The target was the chromosome partition protein Smc from Archaea, or possibly a single domain of it. The binding site was a strand and its neighbouring loops, lying beside a helix.

Target sequence: MDLYYLDELAARIKVNRDKIARLRQELADLDARMRDKAIDQEFARLIGYQQEDEDAESMRARINSEIDALEEALKNDMEEFINGLASSELIIPIDPRPVIGDEHSTTNGGRGKIIYKYRDSAIFTNFVGMFSVIFNNCTVKDIIFTPDSVVVNAKDEREARYRFVNSIREMQRMLVKKANAIALIAEQQVKR

The starting design was an 83-residue minibinder: MSEKKPVDVKAEIYRDEDTGKYTLLIEQTFYENGKPFAEYYLVNADVDSEEEAKRKGLEKLKEIEEKLGDKYELRLKLVVRRD

Backbone model:
């Protein structure tokens, strides 16, 4: 699995997640209209008028069907992405010359932000974004992965480097654990 | 004179206290004017034993040496980390 294909999967996952969010908002808007229409129908019943509501049920069914199809495609793409990452060597290219954050000096005995910018970060930027999607968290140990950098709260570069390395190890273990869970579920489905 | 630029390649092995498994991390560091200018972290998933982790580490170091040894002076190290 090459990193360019994984980047394509990440982009497709993002698009489909955005589509699902829009469709869920459309469903919520439809439900709000049906609530208002139910009030109007009760009034119309009291005064003898007939109202149409067939289109709303058809619209709900269509929206839900589209959501279901996108969620299945998303599940398949997520599983392929997780398996691809777990079976690949994770490569994190950084500029080893940190940027010291403005909030604190790392030389004053206190902890501060130490920032490592990614080199050639386009592929890794998508990967980090997907990490938060996969695990619902972009923080691993005491560091934060952002789209263009790793932010470490540490007293000096030596501590920051150890925390960064530890976070990479944890991230790989989390990916492997997730891939193993996917494989176990697939085995159960074959058994029926 | 064959004066190749140095590259440090370190295979680090860590034991996870919670699972008892071992993690192999490969770190490659390239230099320009004596200062590091690019670092690459390659992580392999947990393995069941220290011997397996060492074996994979040595295999990876050899693989990197075969790929880069013509162009760079490789300084190879394998380390088992304790605490």
């Amino acid at each position: 699995m090459d990193l360019y294909y994984l980047d394509e999967l990440a982009a497709r996952i993002k698009v489909n997640r955005d589509k699902i969010a829009r469709l869920r908002q459309e469903l919520a808007d439809l439900d709000a209209r049906m609530r208002d229409k139910a009030i109007d129908q009760e009034f119309a019943r009291l005064i003898g008028y007939q109202q149409e509501d067939e289109d709303a049920e058809s619209m709900r069914a269509r929206i839900n069907s589209e959501i279901d199809a996108l969620e299945e495609a998303l599940k398949n793409d997520m599983e392929e992405f997780i398996n691809g990452l777990a079976s690949s060597e994770l490569i994190i290219p950084i500029d080893p010359r940190p940027v010291i954050g403005d909030e604190h000096s790392t030389t004053n005995g206190g902890r501060g932000k130490i920032i490592y910018k990614y080199r050639d970060s386009a592929i890794f930027t998508n990967f980090v974004g997907m990490f938060s999607v996969i695990f619902n968290n972009c923080t691993v140990k005491d560091i934060i992965f952002t789209p263009d950098s790793v932010v470490v709260n540490a007293k000096d570069e030596r501590e920051a480097r150890y925390r960064f390395v530890n976070s990479i190890r944890e991230m790989q273990r989390m990916l492997v654990k997730k891939a193993n869970a996917i494989a176990l579920i697939a085995e159960q489905q074959v058994k029926r | 004179m064959s004066e190749k630029k140095p590259v440090d390649v370190k295979a680090e092995i860590y034991r996870d206290e919670d699972t008892g498994k071992y993690t192999l991390l490969i770190e490659q560091t390239f230099y320009e004017n004596g200062k590091p200018f690019a670092e690459y972290y390659l992580v392999n998933a947990d393995v069941d034993s220290e011997e397996e982790a060492k074996r994979k580490g040595l295999e990876k170091l050899k693989e990197i040496e075969e790929k880069l040894g013509d162009k760079y002076e490789l300084r190879l190290k394998l380390v088992v980390r304790r605490d």

The target's strand ran from L90 to I94, and the helix presented greasy F164, V165 and I168 among the positive charges of R161, R169 and R173. The binder's third strand paired with the target's strand, while its first two strands faced the helix. All structures and binding changes here came from prediction, with nothing measured in the lab. Each mutant was compared with the reference, meaning the best design up to that point.

The first mutant swapped N to Q at position 44, and the modelled interface deteriorated. N44, on the binder's third strand, had no consistent contact with the target, and the mutant could not be placed reliably, so the contacts offered no explanation.

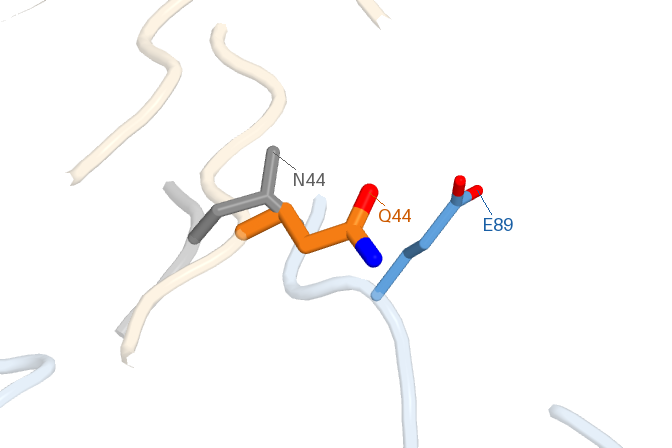
The N to Q swap at position 44 near target E89, with the old side chain gray, the new one orange and target residues blue. In every panel, a dashed line is a polar contact in that particular model; the text goes by what most predictions agree on, which may be fewer bonds.

With P to Q at position 36 and Y to L at position 41, the modelled interaction got weaker. Binder P36 had rested against target P96. Y41 had bonded backbone to backbone with target I92, hydrogen-bonded to R161 and nestled among I94, F164, V165 and I168. The mutant's placement was uncertain. Leucine may have been too short for that patch, but either swap could have been responsible.

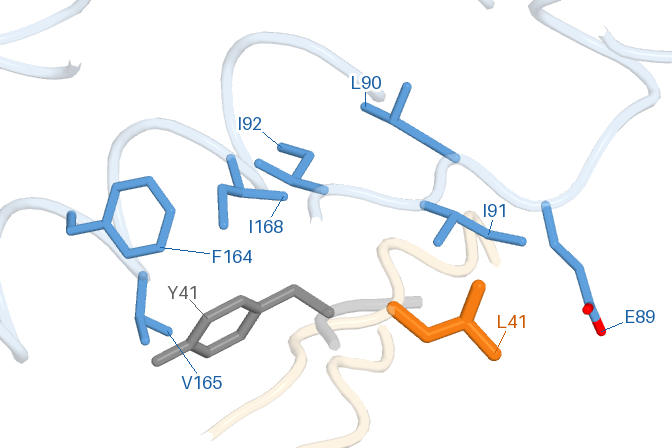
Y to L at position 41, overlaid on the earlier pose, with target E89 to I92, F164, V165 and I168.

Swapping R to E at position 81 gave a design expected to be a weaker binder. This loop arginine had only grazed target Y162, too little contact to explain why reversing its charge left no dependable binding pose.

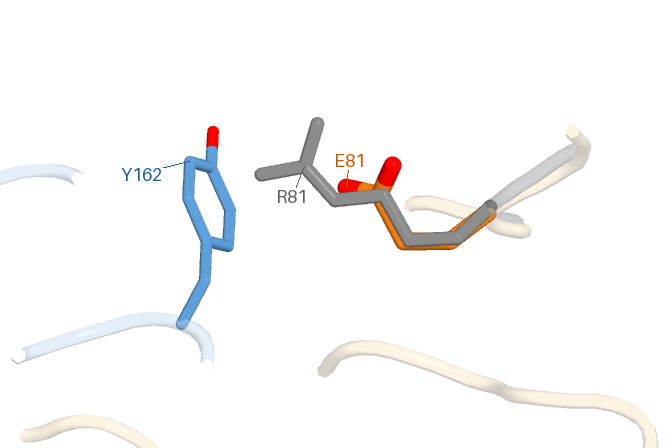
R to E at position 81, overlaid on the earlier pose, with target Y162.

The next mutant combined K to E at position 5, L to I at position 42 and A to G at position 45. The modelled interface improved, and this became the reference. Position 5 had no lasting target contact before or after, I42 lay against target E89 and I91 as leucine had, and G45 gave up alanine's contact with target Q172. The pose shifted, and binder D18 gained a salt bridge to target K177. Isoleucine suits strands and glycine frees a loop, so the binder may have settled differently, though no swap could be credited alone.

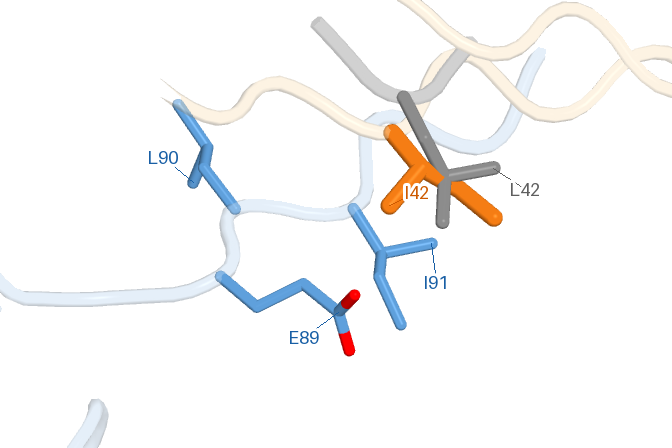
L to I at position 42, with target E89, L90 and I91.

When Y went to I at position 41, the modelled interaction got weaker. Isoleucine merely brushed target L90 and I91, losing tyrosine's backbone pairing and hydrophobic contacts. Binder F37 also lost its hydrogen bond to target R119, and binder E39 its contact with P96. A short, branched side chain probably could not reach from the paired strands across to the helix.

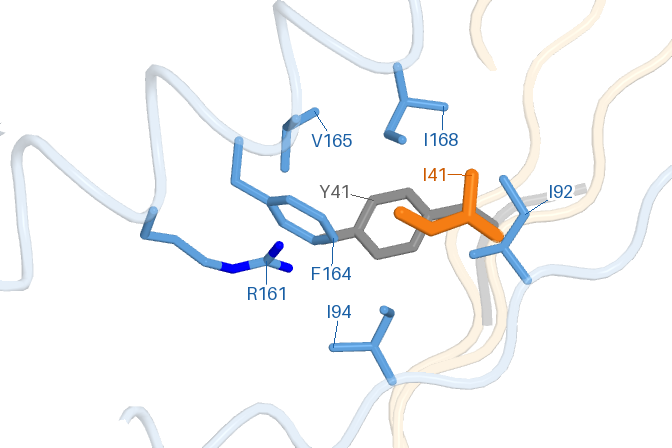
Y to I at position 41, with target I92, I94, R161, F164, V165 and I168.

Next door, Y to K at position 40 made the modelled interface deteriorate sharply. The tyrosine had lain against target P93, and with lysine no trustworthy pose emerged. Aromatic rings stack well on proline, and a flexible, charged chain was probably a poor substitute.

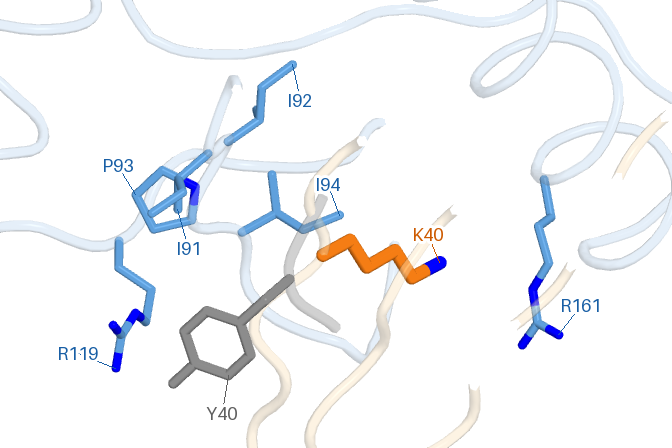
Y to K at position 40, with target I91 to I94, R119 and R161.

A mutant with Y to R at position 41 was expected to be a much weaker binder. It had no well-defined placement. Arginine is long, but it would presumably have brought a positive charge into the greasy patch that tyrosine occupied, close to target R161.

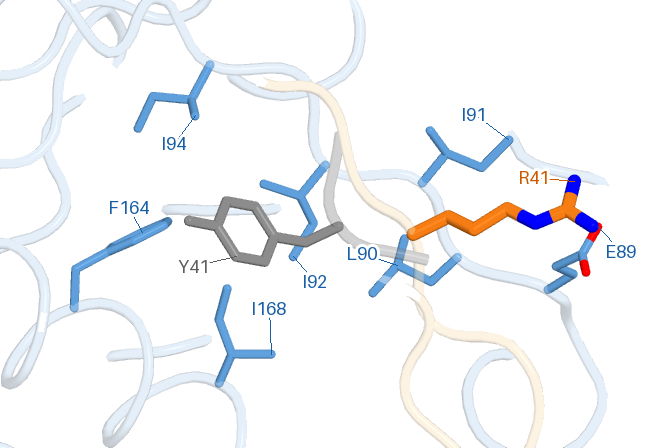
R in place of Y at position 41, overlaid on the earlier pose, with target E89 to I92, I94, F164 and I168.

Three swaps came together next: D to E at position 18, Y to L at position 22 and Y to F at position 41. The modelled interaction got far weaker, and the pose became uncertain. Binder D18 had formed the salt bridge with target K177, whereas Y22 had no regular partner on the target. Phenylalanine kept the ring at position 41 and dropped only the hydroxyl, but its effect could not be separated from the others.

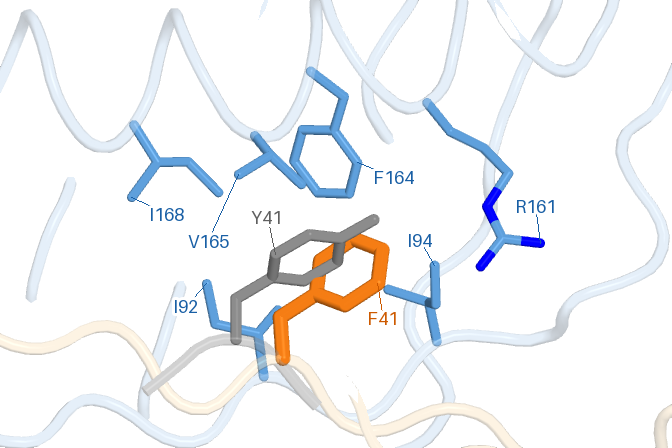
Y to F at position 41, with target I92, I94, R161, F164, V165 and I168.

With E to V at position 39, Y to M at position 40 and again Y to F at position 41, the modelled interface deteriorated. Binder E39 had paired with the backbone of target I94, touched P96 and formed a salt bridge with R161. Valine could not supply that charge, and methionine offered target P93 no ring. With no reliable pose, phenylalanine's own part remained unknown.

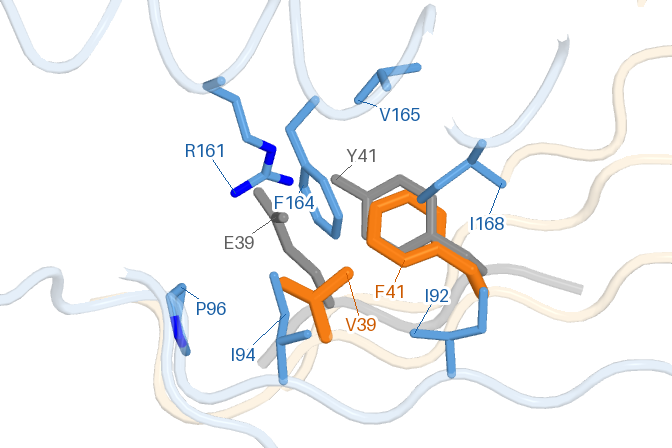
Y to F at position 41 and E to V at position 39, with target I92, I94, P96, R161 and nearby helix residues.

In the loop after the third strand, D to A at position 46 and V to L at position 47 made the modelled interaction stronger, giving a new reference. Position 46 skimmed target A86 and V176 before and after, now also S87, and position 47 still had no persistent contact. The gains lay elsewhere: binder F37 leaned on target R119, while binder Y41 and N44 hydrogen-bonded to target R161 and E89 respectively. The altered loop may have helped seat the strand.

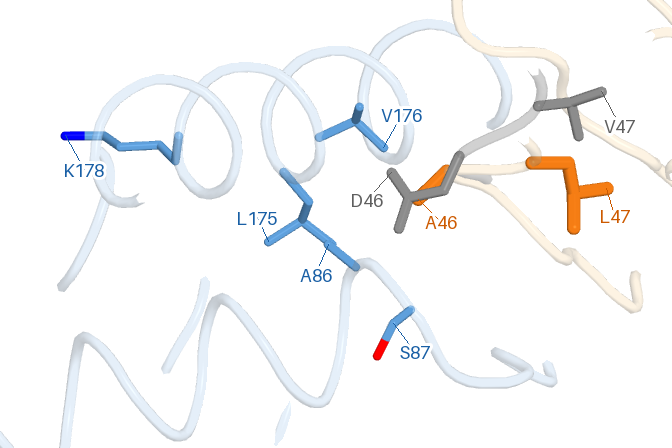
D to A at position 46 and V to L at position 47, with target A86, S87, L175, V176 and K178.

After a swap of A to V at position 38, the modelled interface deteriorated badly. Alanine had sat against target R119, whereas valine only glanced off I94 and R161, and binder Y41 lost its hydrogen bond to R161. The extra bulk may have nudged the strand out of place.

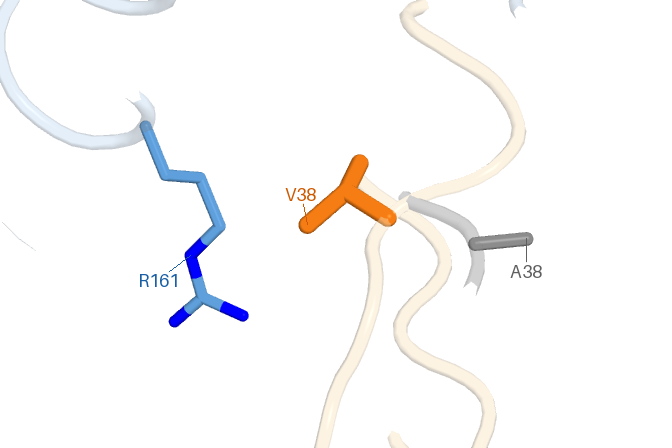
A to V at position 38, with the old binder overlaid on the new pose, beside target R161.

The mutant carrying F to L at position 37 was expected to be a stronger binder and took over as the reference. Leucine kept the backbone hydrogen bond to target R119 but lost the ring's contact with it, while binder V43 gained contact with target L90. Perhaps the smaller side chain let the strand settle better along its length.

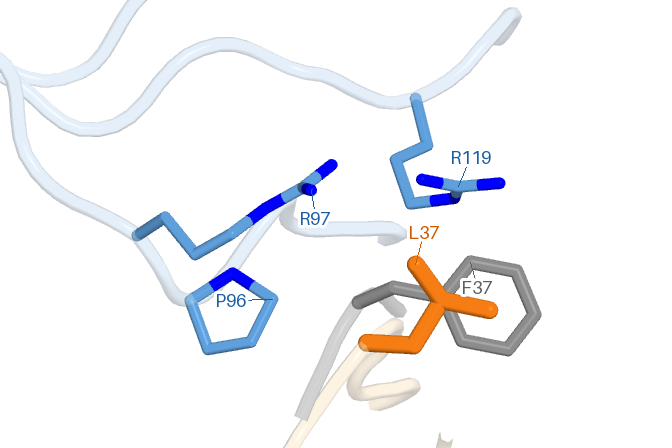
F to L at position 37, with target P96, R97 and R119.

Combining D to E at position 16, Y to N at position 40 and A to S at position 46 made the modelled interaction weaker. Binder E16 kept the salt bridge to target R173 and added one to R169, but binder E12 lost its own to R169. N40 left target P93 for I91 and a hydrogen bond with R119, which lost its bond to binder L37. S46, like alanine, made only faint contact. The new polar contacts seemed largely to replace existing ones.

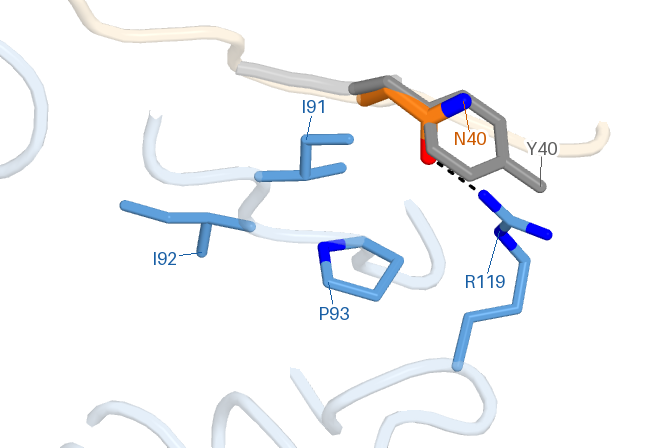
Y to N at position 40, with target I91, I92, P93 and R119.

With T to A at position 19 and V to A at position 43, the modelled interaction got much weaker. In a binder loop, T19 had pressed against target V176, K177 and N180, whereas alanine hardly reached V176 and N180. A43 retained valine's backbone pairing with target L90 and its contacts with L90 and Q172, but binder L37 lost its bond to R119. Trimming both side chains probably loosened the fit, in unknown shares.

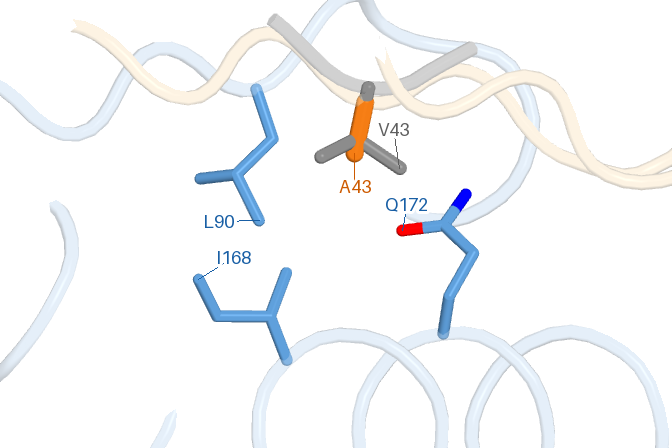
V to A at position 43, with target L90, I168 and Q172.

Swapping Y to Q at position 14, Y to L at position 40 and I back to L at position 42 produced a design expected to be a far weaker binder. Q14 stayed against target R169 and added a hydrogen bond, and L40 touched target I91 as well as P93. However, L42 made only slight contact with target E89 to I91, binder N44 lost hold of E89, and binder L37 lost its bond to R119. Together the swaps seemed to unsettle both ends of the strand.

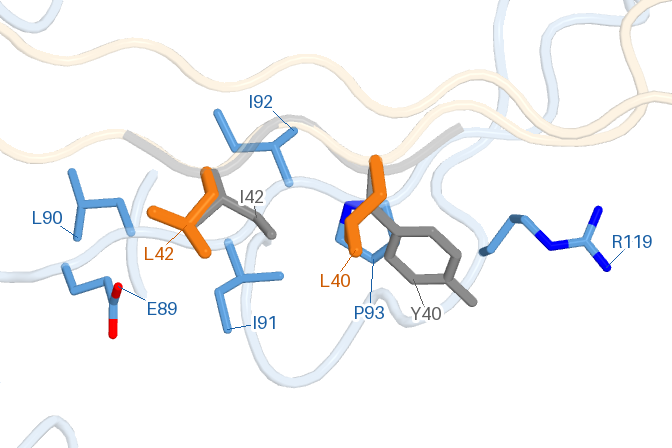
Y to L at position 40 and I to L at position 42, with target E89 to P93 and R119.

The best design overall was therefore the mutant that introduced L37, which also carried E5, I42, G45, A46 and L47. Its modelled interface was confidently placed and greatly improved over the start.

Final sequence: MSEKEPVDVKAEIYRDEDTGKYTLLIEQTFYENGKPLAEYYIVNGALDSEEEAKRKGLEKLKEIEEKLGDKYELRLKLVVRRD

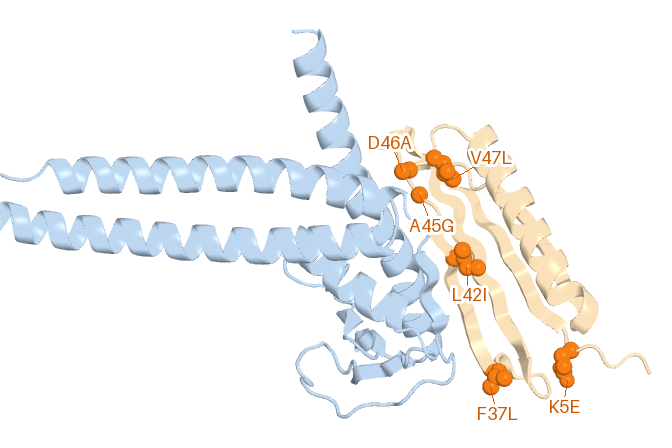
The whole final complex, with the target pale blue, the binder pale orange and side chains that differ from the start as orange spheres.

The predictions favored a binder whose strand paired through positions 39, 41 and 43 with target I94, I92 and L90. Tyrosine was preferred at position 41, reaching into the hydrophobic patch on the helix, and at position 40, covering target P93. Small alanine suited position 38, and leucine did better than phenylalanine at 37. With support only from combined swaps, the predictions also favored isoleucine at 42, valine at 43 and threonine at 19. Around this core, the binder's acidic E12, D16, D18 and E39 met target R169, R173, K177 and R161, while binder N44 and K60 engaged target E89. The changes to avoid were replacing either central tyrosine, especially with a positive charge, adding bulk at 38, and gaining polar contacts at the cost of the strand's fit.